A nanobody against a DUF6966 protein, substitution by substitution

The target, a DUF6966 domain-containing protein from the Telluria group: MQENVQTVLLEMASLLRAYYDTDWGKAYEKLANYIVVSPDETARRILASYGGMGSINDVVLTSAGRPLIEENNRFDLLRSQLKRLCLNSLNGPSIS

The starting binder, a nanobody (VHH): QVQLVESGGGLVQAGGSLTLSCVASGRTSGVFTTGWFRQAPGKEREFVAAIDVWLDVINYADSVKGRFTISRDDAKNTVYLQMNSLKPEETAVYYCAAEELTVSGGEPRFIAYWGQGTQVTVSS

Predicted starting complex, target first:
């Protein structure tokens, strides 16, 4: 069970729904539900969102067409934390 | 190893429509997104649209929103780009691209696969 990952996903989903894209917010809410049940597969799906085609890295939070400073700073921290947590979660012991 | 084959390019009048197809074959199980890029003469390749099938999200470049629609048919391993209200400046070679994620040794690797491209020419 990865409750830190779930908490980060839910906060990111809230920001995405409010200031970016409802579908992205819903996607991250689904991931937050799945991380409890299928943590390794869910971590892989989260990491896929960091790919090069319309990725989470391209997100800028806006209101009325204006970028939001504090919300984007928070989102940047969460985005970095989420990636690190998922990579750490998937690091298993080396096969020797 | 994923192979991508585009089709559906051609000549069309401004304001017209075209549908591009991209058929994927090979080992596609790790492919999480498929999309389209385009390259006009003398310009850099630019993103057009992508569909992420692991997250169920679609992304469009701002310049095509409302006119282009990306969709998929999983039974045929095919991704489509419906292009409506085409403009002469959208004349370009359109490339299908796919991304595969592998995670090994504590690092994610994103491997990109590209088709050969299909020419779209929009006459004024």
């Amino acid at each position: 069970m990865q409750e830190n990952v779930q908490t980060v996903l839910l906060e990111m989903a809230s920001l995405l729904r409010a200031y970016y894209d409802t579908d992205w917010g819903k996607a991250y809410e689904k991931l937050a539900n799945y991380i409890v049940v299928s943590p390794d597969e869910t971590a892989r799906r989260i990491l896929a969102s960091y790919g090069g085609m319309g990725s989470i890295n391209d997100v800028v939070l806006t209101s009325a067409g204006r970028p939001l400073i504090e919300e984007n700073n928070r989102f940047d921290l969460l985005r970095s934390q989420l990636k690190r947590l998922c990579l750490n979660s998937l690091n298993g012991p080396s096969i020797s | 190893q994923v192979q991508l084959v585009e089709s559906g390019g051609g000549l069309v009048q401004a304001g017209g429509s075209l549908t591009l197809s991209c058929v994927a074959s090979g080992r596609t199980s790790g492919v999480f997104t498929t999309g389209w890029f385009r390259q006009a003469p003398g310009k850099e390749r630019e993103f057009v649209a992508a569909i992420d099938v692991w997250l169920d999200v679609i992304n469009y470049a701002d310049s095509v929103k409302g006119r282009f629609t990306i969709s998929r048919d999983d039974a045929k391993n095919t991704v489509y780009l419906q292009m409506n209200s085409l403009k002469p400046e959208e004349t370009a070679v359109y490339y299908c691209a796919a991304e595969e994620l592998t995670v090994s040794g504590g690092e994610p690797r994103f491997i990109a696969y590209w088709g050969q491209g299909t020419q779209v020419t929009v006459s004024s």

The site combined helical surface, including target Trp24, Leu31 and much of Arg44 to Tyr50, with a loop from Gly51 to Gly54. The binder met it with all three complementarity-determining regions (CDRs) and part of its framework. Residues are numbered sequentially along each chain, not by an antibody scheme. All structures and binding changes described here were computed, and none was measured. Each variant was made from, and compared with, the best design so far, called the incumbent.

1. Changing aspartate 52 to asparagine, in CDR2, greatly tightened the binder's predicted grip. The aspartate had only grazed target Ala48, whereas the asparagine formed a hydrogen bond to that residue's backbone. An amide can donate a hydrogen bond to a carbonyl oxygen and a charged carboxylate cannot, which may explain the gain. Elsewhere, binder Ala97 met target Met53, and binder Leu101 left target Ala48. This variant became the incumbent.

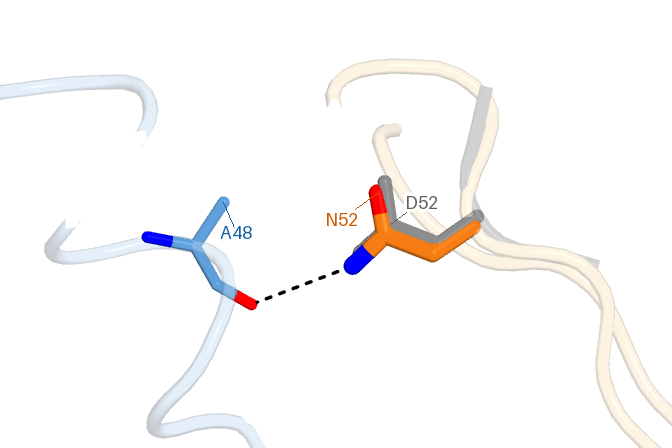
Aspartate 52 to asparagine beside target Ala48, with the old side chain in gray, the new one in orange and the target in blue. These views use one predicted model apiece and draw its polar contacts as dashes; the text follows the consensus of the predictions, so the two can differ.

2. Leucine 55 to tryptophan, also in CDR2, probably left the binder holding on far less tightly, according to the prediction. The leucine had nestled among target Trp24, Leu31, Arg45 and Ser49. The variant could not be placed reliably on the target, so there were no new contacts to read, though an indole may simply be too large for that space. Leu55 stayed.

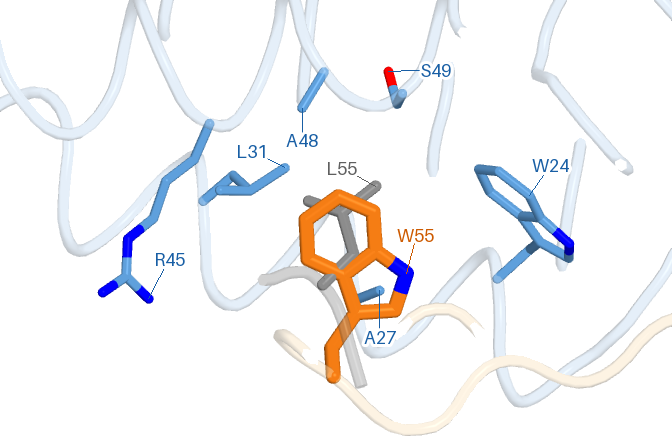
Leucine 55 to tryptophan, with target Trp24, Ala27, Leu31, Arg45, Ala48 and Ser49.

3. With leucine 55 changed to methionine, affinity was estimated to be lower than the incumbent's. Methionine still touched target Trp24 and Ser49, but traded Leu31 and Arg45 for Ala27 and Tyr28. Binder Asn52 lost its hydrogen bond, while binder Leu101 regained target Ala48. Both side chains are hydrophobic, so the result suggested that leucine's compact, branched shape mattered. The substitution was dropped.

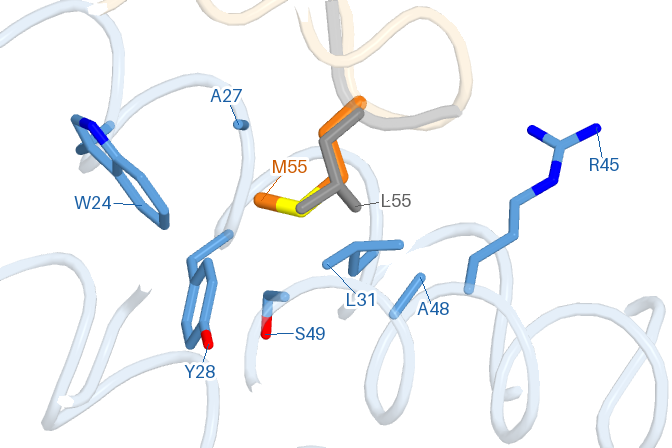
Leucine 55 to methionine, among target residues including Trp24, Ala27, Tyr28, Leu31 and Arg45.

4. Two CDR3 substitutions, alanine 97 to tyrosine and glutamate 99 to tyrosine, together diminished binding in our model's estimate. Binder Ala97 had touched target Met53, but Tyr97 found no lasting partner. Binder Glu99 had lain against target Gly51 and Met53 and hydrogen-bonded to the Gly52 backbone, whereas Tyr99 merely rested on Gly52. Target Met53 also exchanged binder Thr33 for Phe47, and binder Leu101 reached target Ala48. Two large rings may have fitted this loop poorly, but neither could be blamed alone. Neither was kept.

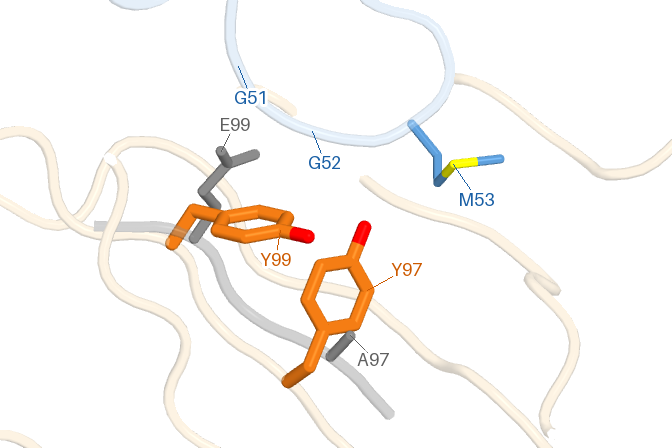
Alanine 97 to tyrosine and glutamate 99 to tyrosine, with target Gly51, Gly52 and Met53.

5. Here aspartate 56 to glutamate, in CDR2, kept predicted binding about steady. The aspartate had made no persistent contact, while the longer glutamate reached target Lys30 and formed a salt bridge. Such pairs often yield little, because both charges must shed water and both flexible chains lose freedom, and that may have applied here. The incumbent retained Asp56.

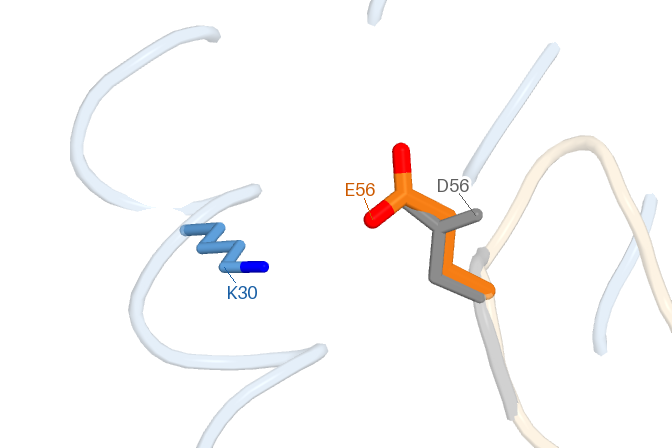
Aspartate 56 to glutamate, with target Lys30.

6. In terms of computed binding, valine 57 to isoleucine, in CDR2, was neither a clear gain nor a clear loss. Isoleucine kept valine's contact with target Trp24 and added Ala27, and binder Asp56 paired with target Lys30. Against that, binder Asn52 lost its hydrogen bond and binder Leu55 slipped off target Trp24. These changes may have roughly cancelled, and Val57 remained.

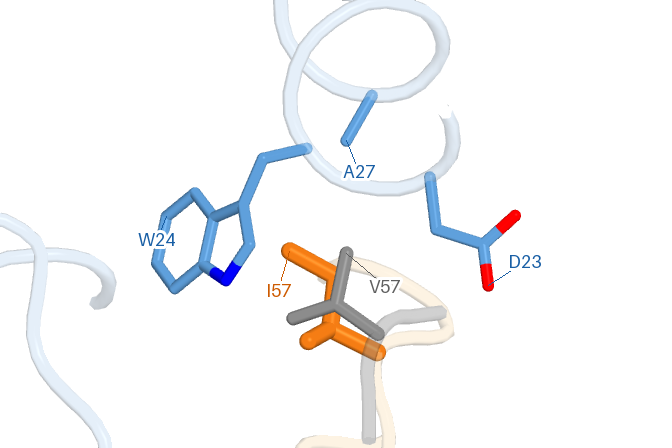
Valine 57 to isoleucine, with target Asp23, Trp24 and Ala27.

7. When asparagine 59, in CDR2, was changed to aspartate, the modelled grip loosened. The hydrogen bond to target Trp24 and the contact with target Gly54 both survived, and the aspartate also leaned against Trp24. However, its negative charge now lay close to target Asp21. Repulsion was the likely cost, since the two amino acids have nearly the same shape. Asn59 was retained.

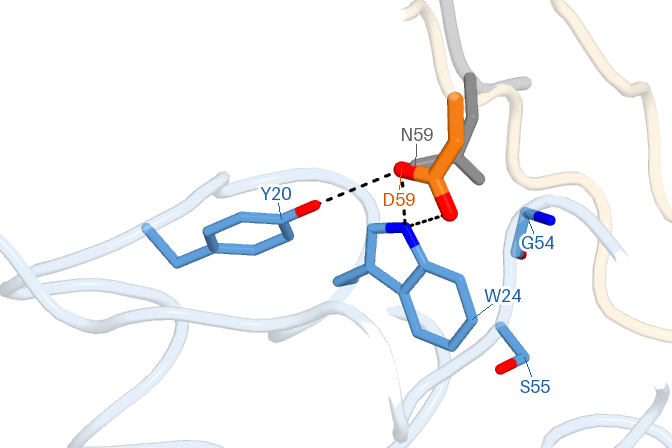
Asparagine 59 to aspartate, with target Tyr20, Trp24, Gly54 and Ser55.

8. Phenylalanine 32 to histidine, in CDR1, was predicted to leave the binder holding the target more tightly. Phenylalanine had touched target Ala48 and Gly51, and histidine kept only Ala48. Meanwhile binder Phe47 gained contact with target Met53, as did binder Leu101 with target Ala48. A smaller, polar ring may have suited the nearby target backbone and let its neighbours settle closer. This variant, carrying His32 and Asn52, became the incumbent.

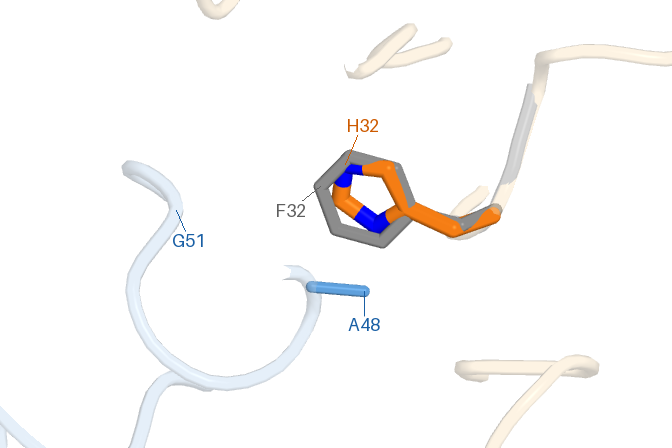
Phenylalanine 32 to histidine, with target Ala48 and Gly51.

9. Changing histidine 32 to valine gave an estimated affinity below the incumbent's. Valine still touched target Ala48, and binder Phe110 now did too, so the contacts did not explain the decline. Histidine's flat ring or its capacity for hydrogen bonding may have been missed. His32 stayed.

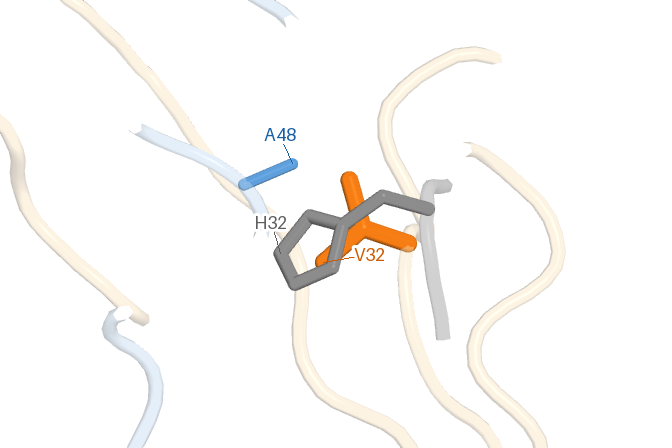
Histidine 32 to valine, with target Ala48.

10. Our model estimated that glycine 35 to phenylalanine, in CDR1, sharply diminished binding. The glycine had only brushed target Met53. The new ring lay against target Gly52, but binder Thr33 and Ala97 both lost Met53, and binder Asn59 no longer pressed against target Trp24. Glycine's lack of a side chain probably left room for the target's methionine, and filling that room disturbed its seat. The incumbent stood.

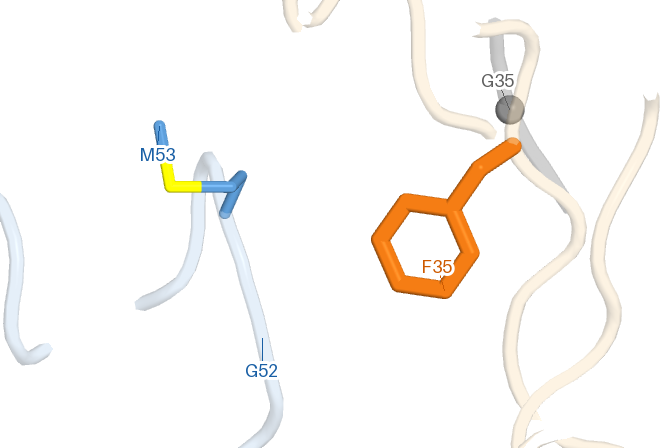
Glycine 35 to phenylalanine, with target Gly52 and Met53.

11. Here leucine 55 to histidine in CDR2, combined with glycine 106 to tyrosine in CDR3, greatly lowered predicted binding. In the incumbent, Leu55 sat among target Trp24, Leu31, Arg45 and Ser49, and the backbone of Gly106 hydrogen-bonded to target Asn91. No trustworthy arrangement of the new complex emerged. A polar ring might suit the leucine's niche badly, and replacing glycine might strain the loop, but the effects could not be separated. Both substitutions were discarded.

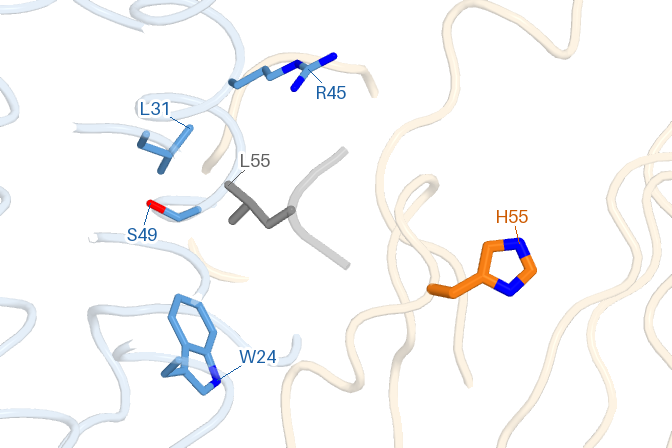
Leucine 55 to histidine, with the variant laid onto the earlier design's pose beside target Trp24, Leu31, Arg45 and Ser49.

12. For modelled binding, threonine 33 to serine, in CDR1, was about level with the incumbent. Serine touched target Met53 as threonine had, suggesting that the extra methyl group was dispensable. Binder Asn59 gained a hydrogen bond to the backbone of target Gly54, and binder Glu99 gained contact with Met53, without evident net benefit. Thr33 was kept.

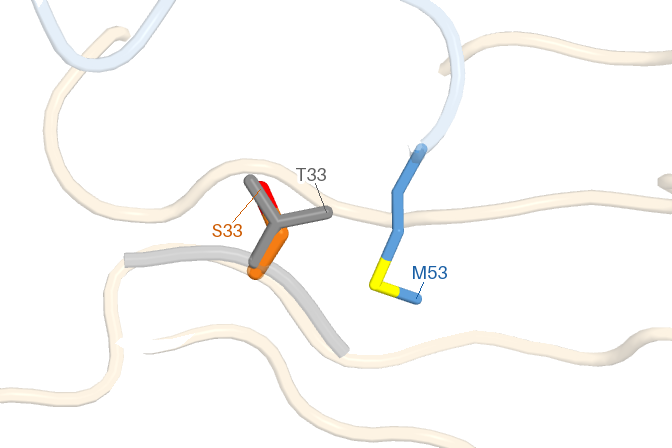
Threonine 33 to serine, with target Met53.

13. With leucine 101 changed to arginine, in CDR3, the predicted grip loosened greatly. Leucine had rested on target Leu47 and Ala48. Arginine kept Ala48 and hydrogen-bonded to the backbones of target Ala48 and Gly51, but gave up Leu47. Binder Glu99 also shifted from target Gly51 to Gly52, and binder Leu55 lost target Trp24. The new bonds probably could not repay the cost of putting a charge where a hydrophobic group had fitted. Leu101 stayed.

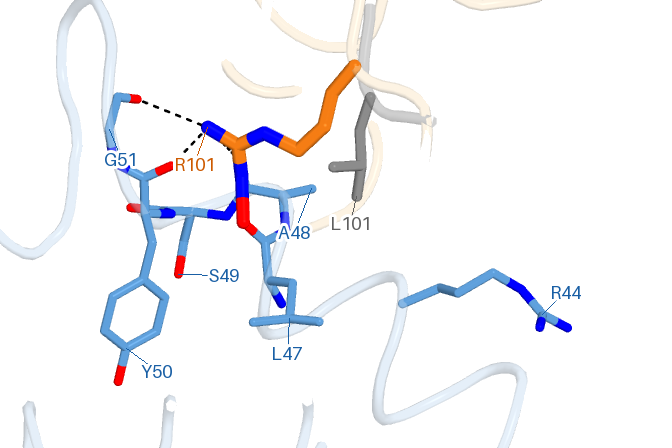
Leucine 101 to arginine, with target Arg44 and Leu47 through Gly51.

14. Valine 103 to leucine, in CDR3, probably left the binder attached about as tightly as before, by the model's reckoning. Each side chain touched target Leu90, and the larger one found no additional partner. Either aliphatic residue seemed adequate for this patch, and the incumbent kept Val103.

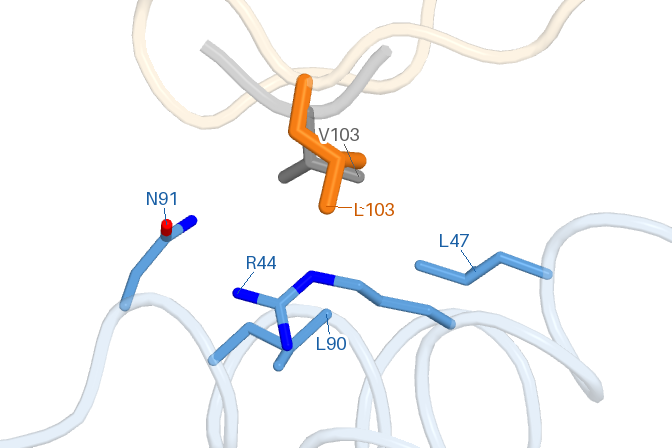
Valine 103 to leucine, with target Arg44, Leu47, Leu90 and Asn91.

15. For leucine 55 to phenylalanine, the estimated affinity was far below the incumbent's. The ring kept target Trp24 and Ser49 and added Ala27, but lost Leu31 and Arg45. Methionine had lost the same pair, which strengthened the inference that this niche depended on leucine's shape as well as its hydrophobicity. The variant was set aside.

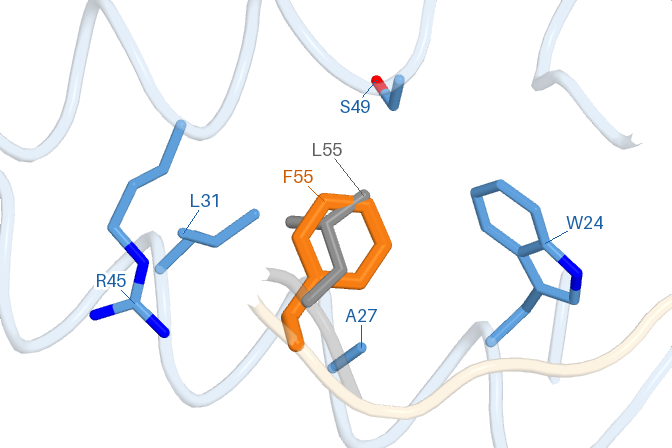
Leucine 55 to phenylalanine, with target Trp24, Ala27, Leu31, Arg45 and Ser49.

16. Our model estimated that leucine 101 to threonine severely diminished binding. The shorter, more polar side chain held target Ala48 but no longer reached Leu47. Binder Phe110 gained target Ala48, while binder Phe47 lost target Met53. Arginine and threonine differ widely, yet both forfeited target Leu47, pointing to that hydrophobic contact as the likely value of Leu101. The incumbent was unchanged.

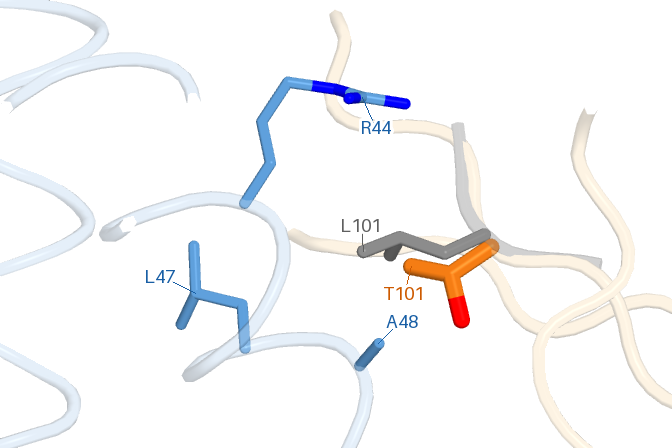
Leucine 101 to threonine, with target Arg44, Leu47 and Ala48.

17. Here valine 53 to leucine in CDR2, together with phenylalanine 110 to tyrosine in CDR3, raised predicted binding. Binder position 53 had no stable contact with the target before or after. Tyr110 preserved the ring's contacts with target Tyr50 and Gly51, and also touched target Leu47 and hydrogen-bonded to its backbone. Binder Leu55 lost target Trp24. The added hydroxyl offered a plausible explanation, but neither substitution was tested alone, so the credit belonged to the pair. Both were carried forward.

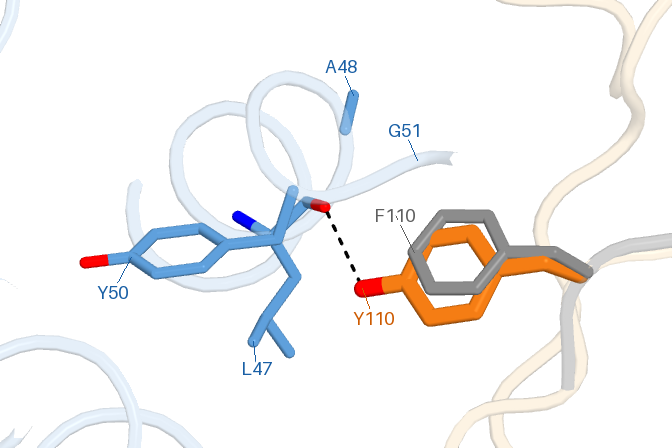
Phenylalanine 110 to tyrosine, with target Leu47, Ala48, Tyr50 and Gly51.

That variant was the best overall, with a confidently modelled interface and far better predicted binding than the starting design. It combined phenylalanine 32 to histidine, aspartate 52 to asparagine, valine 53 to leucine and phenylalanine 110 to tyrosine.

The final sequence: QVQLVESGGGLVQAGGSLTLSCVASGRTSGVHTTGWFRQAPGKEREFVAAINLWLDVINYADSVKGRFTISRDDAKNTVYLQMNSLKPEETAVYYCAAEELTVSGGEPRYIAYWGQGTQVTVSS

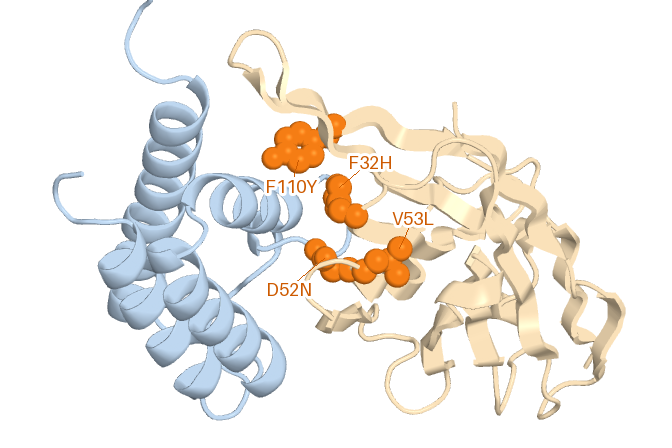
The whole final complex, with the target in pale blue, the binder in pale orange and the side chains that differ from the start as orange spheres.

Against this target, the predictions favored uncharged side chains able to hydrogen-bond to the helix backbone at Leu47 and Ala48. In the final model, binder His32 and Asn52 both bonded to target Ala48, and binder Tyr110, introduced alongside Leu53, bonded to target Leu47. They also favored leucine over every alternative tried at binder position 55, against target Leu31, Arg45 and Ser49, and at position 101, against target Leu47 and Ala48.

At the target's loop, the favored arrangement cradled Met53 among binder Thr33, Phe37, Phe47 and Ala97, with Gly35 apparently leaving room and Glu99 holding the backbone of target Gly52. Neutral binder Asn59 bonded to target Tyr20 and Trp24. Conservative substitutions at binder positions 33, 56, 57 and 103 made little predicted difference.

The predictions argued against aromatic rings or methionine at binder position 55, arginine or threonine at 101, valine at 32, a bulky ring at 35, paired tyrosines at 97 and 99, and a negative charge at 59 near target Asp21. Overall, they favored new polar contacts made with little change in size, while the leucines and the space around target Met53 were preserved.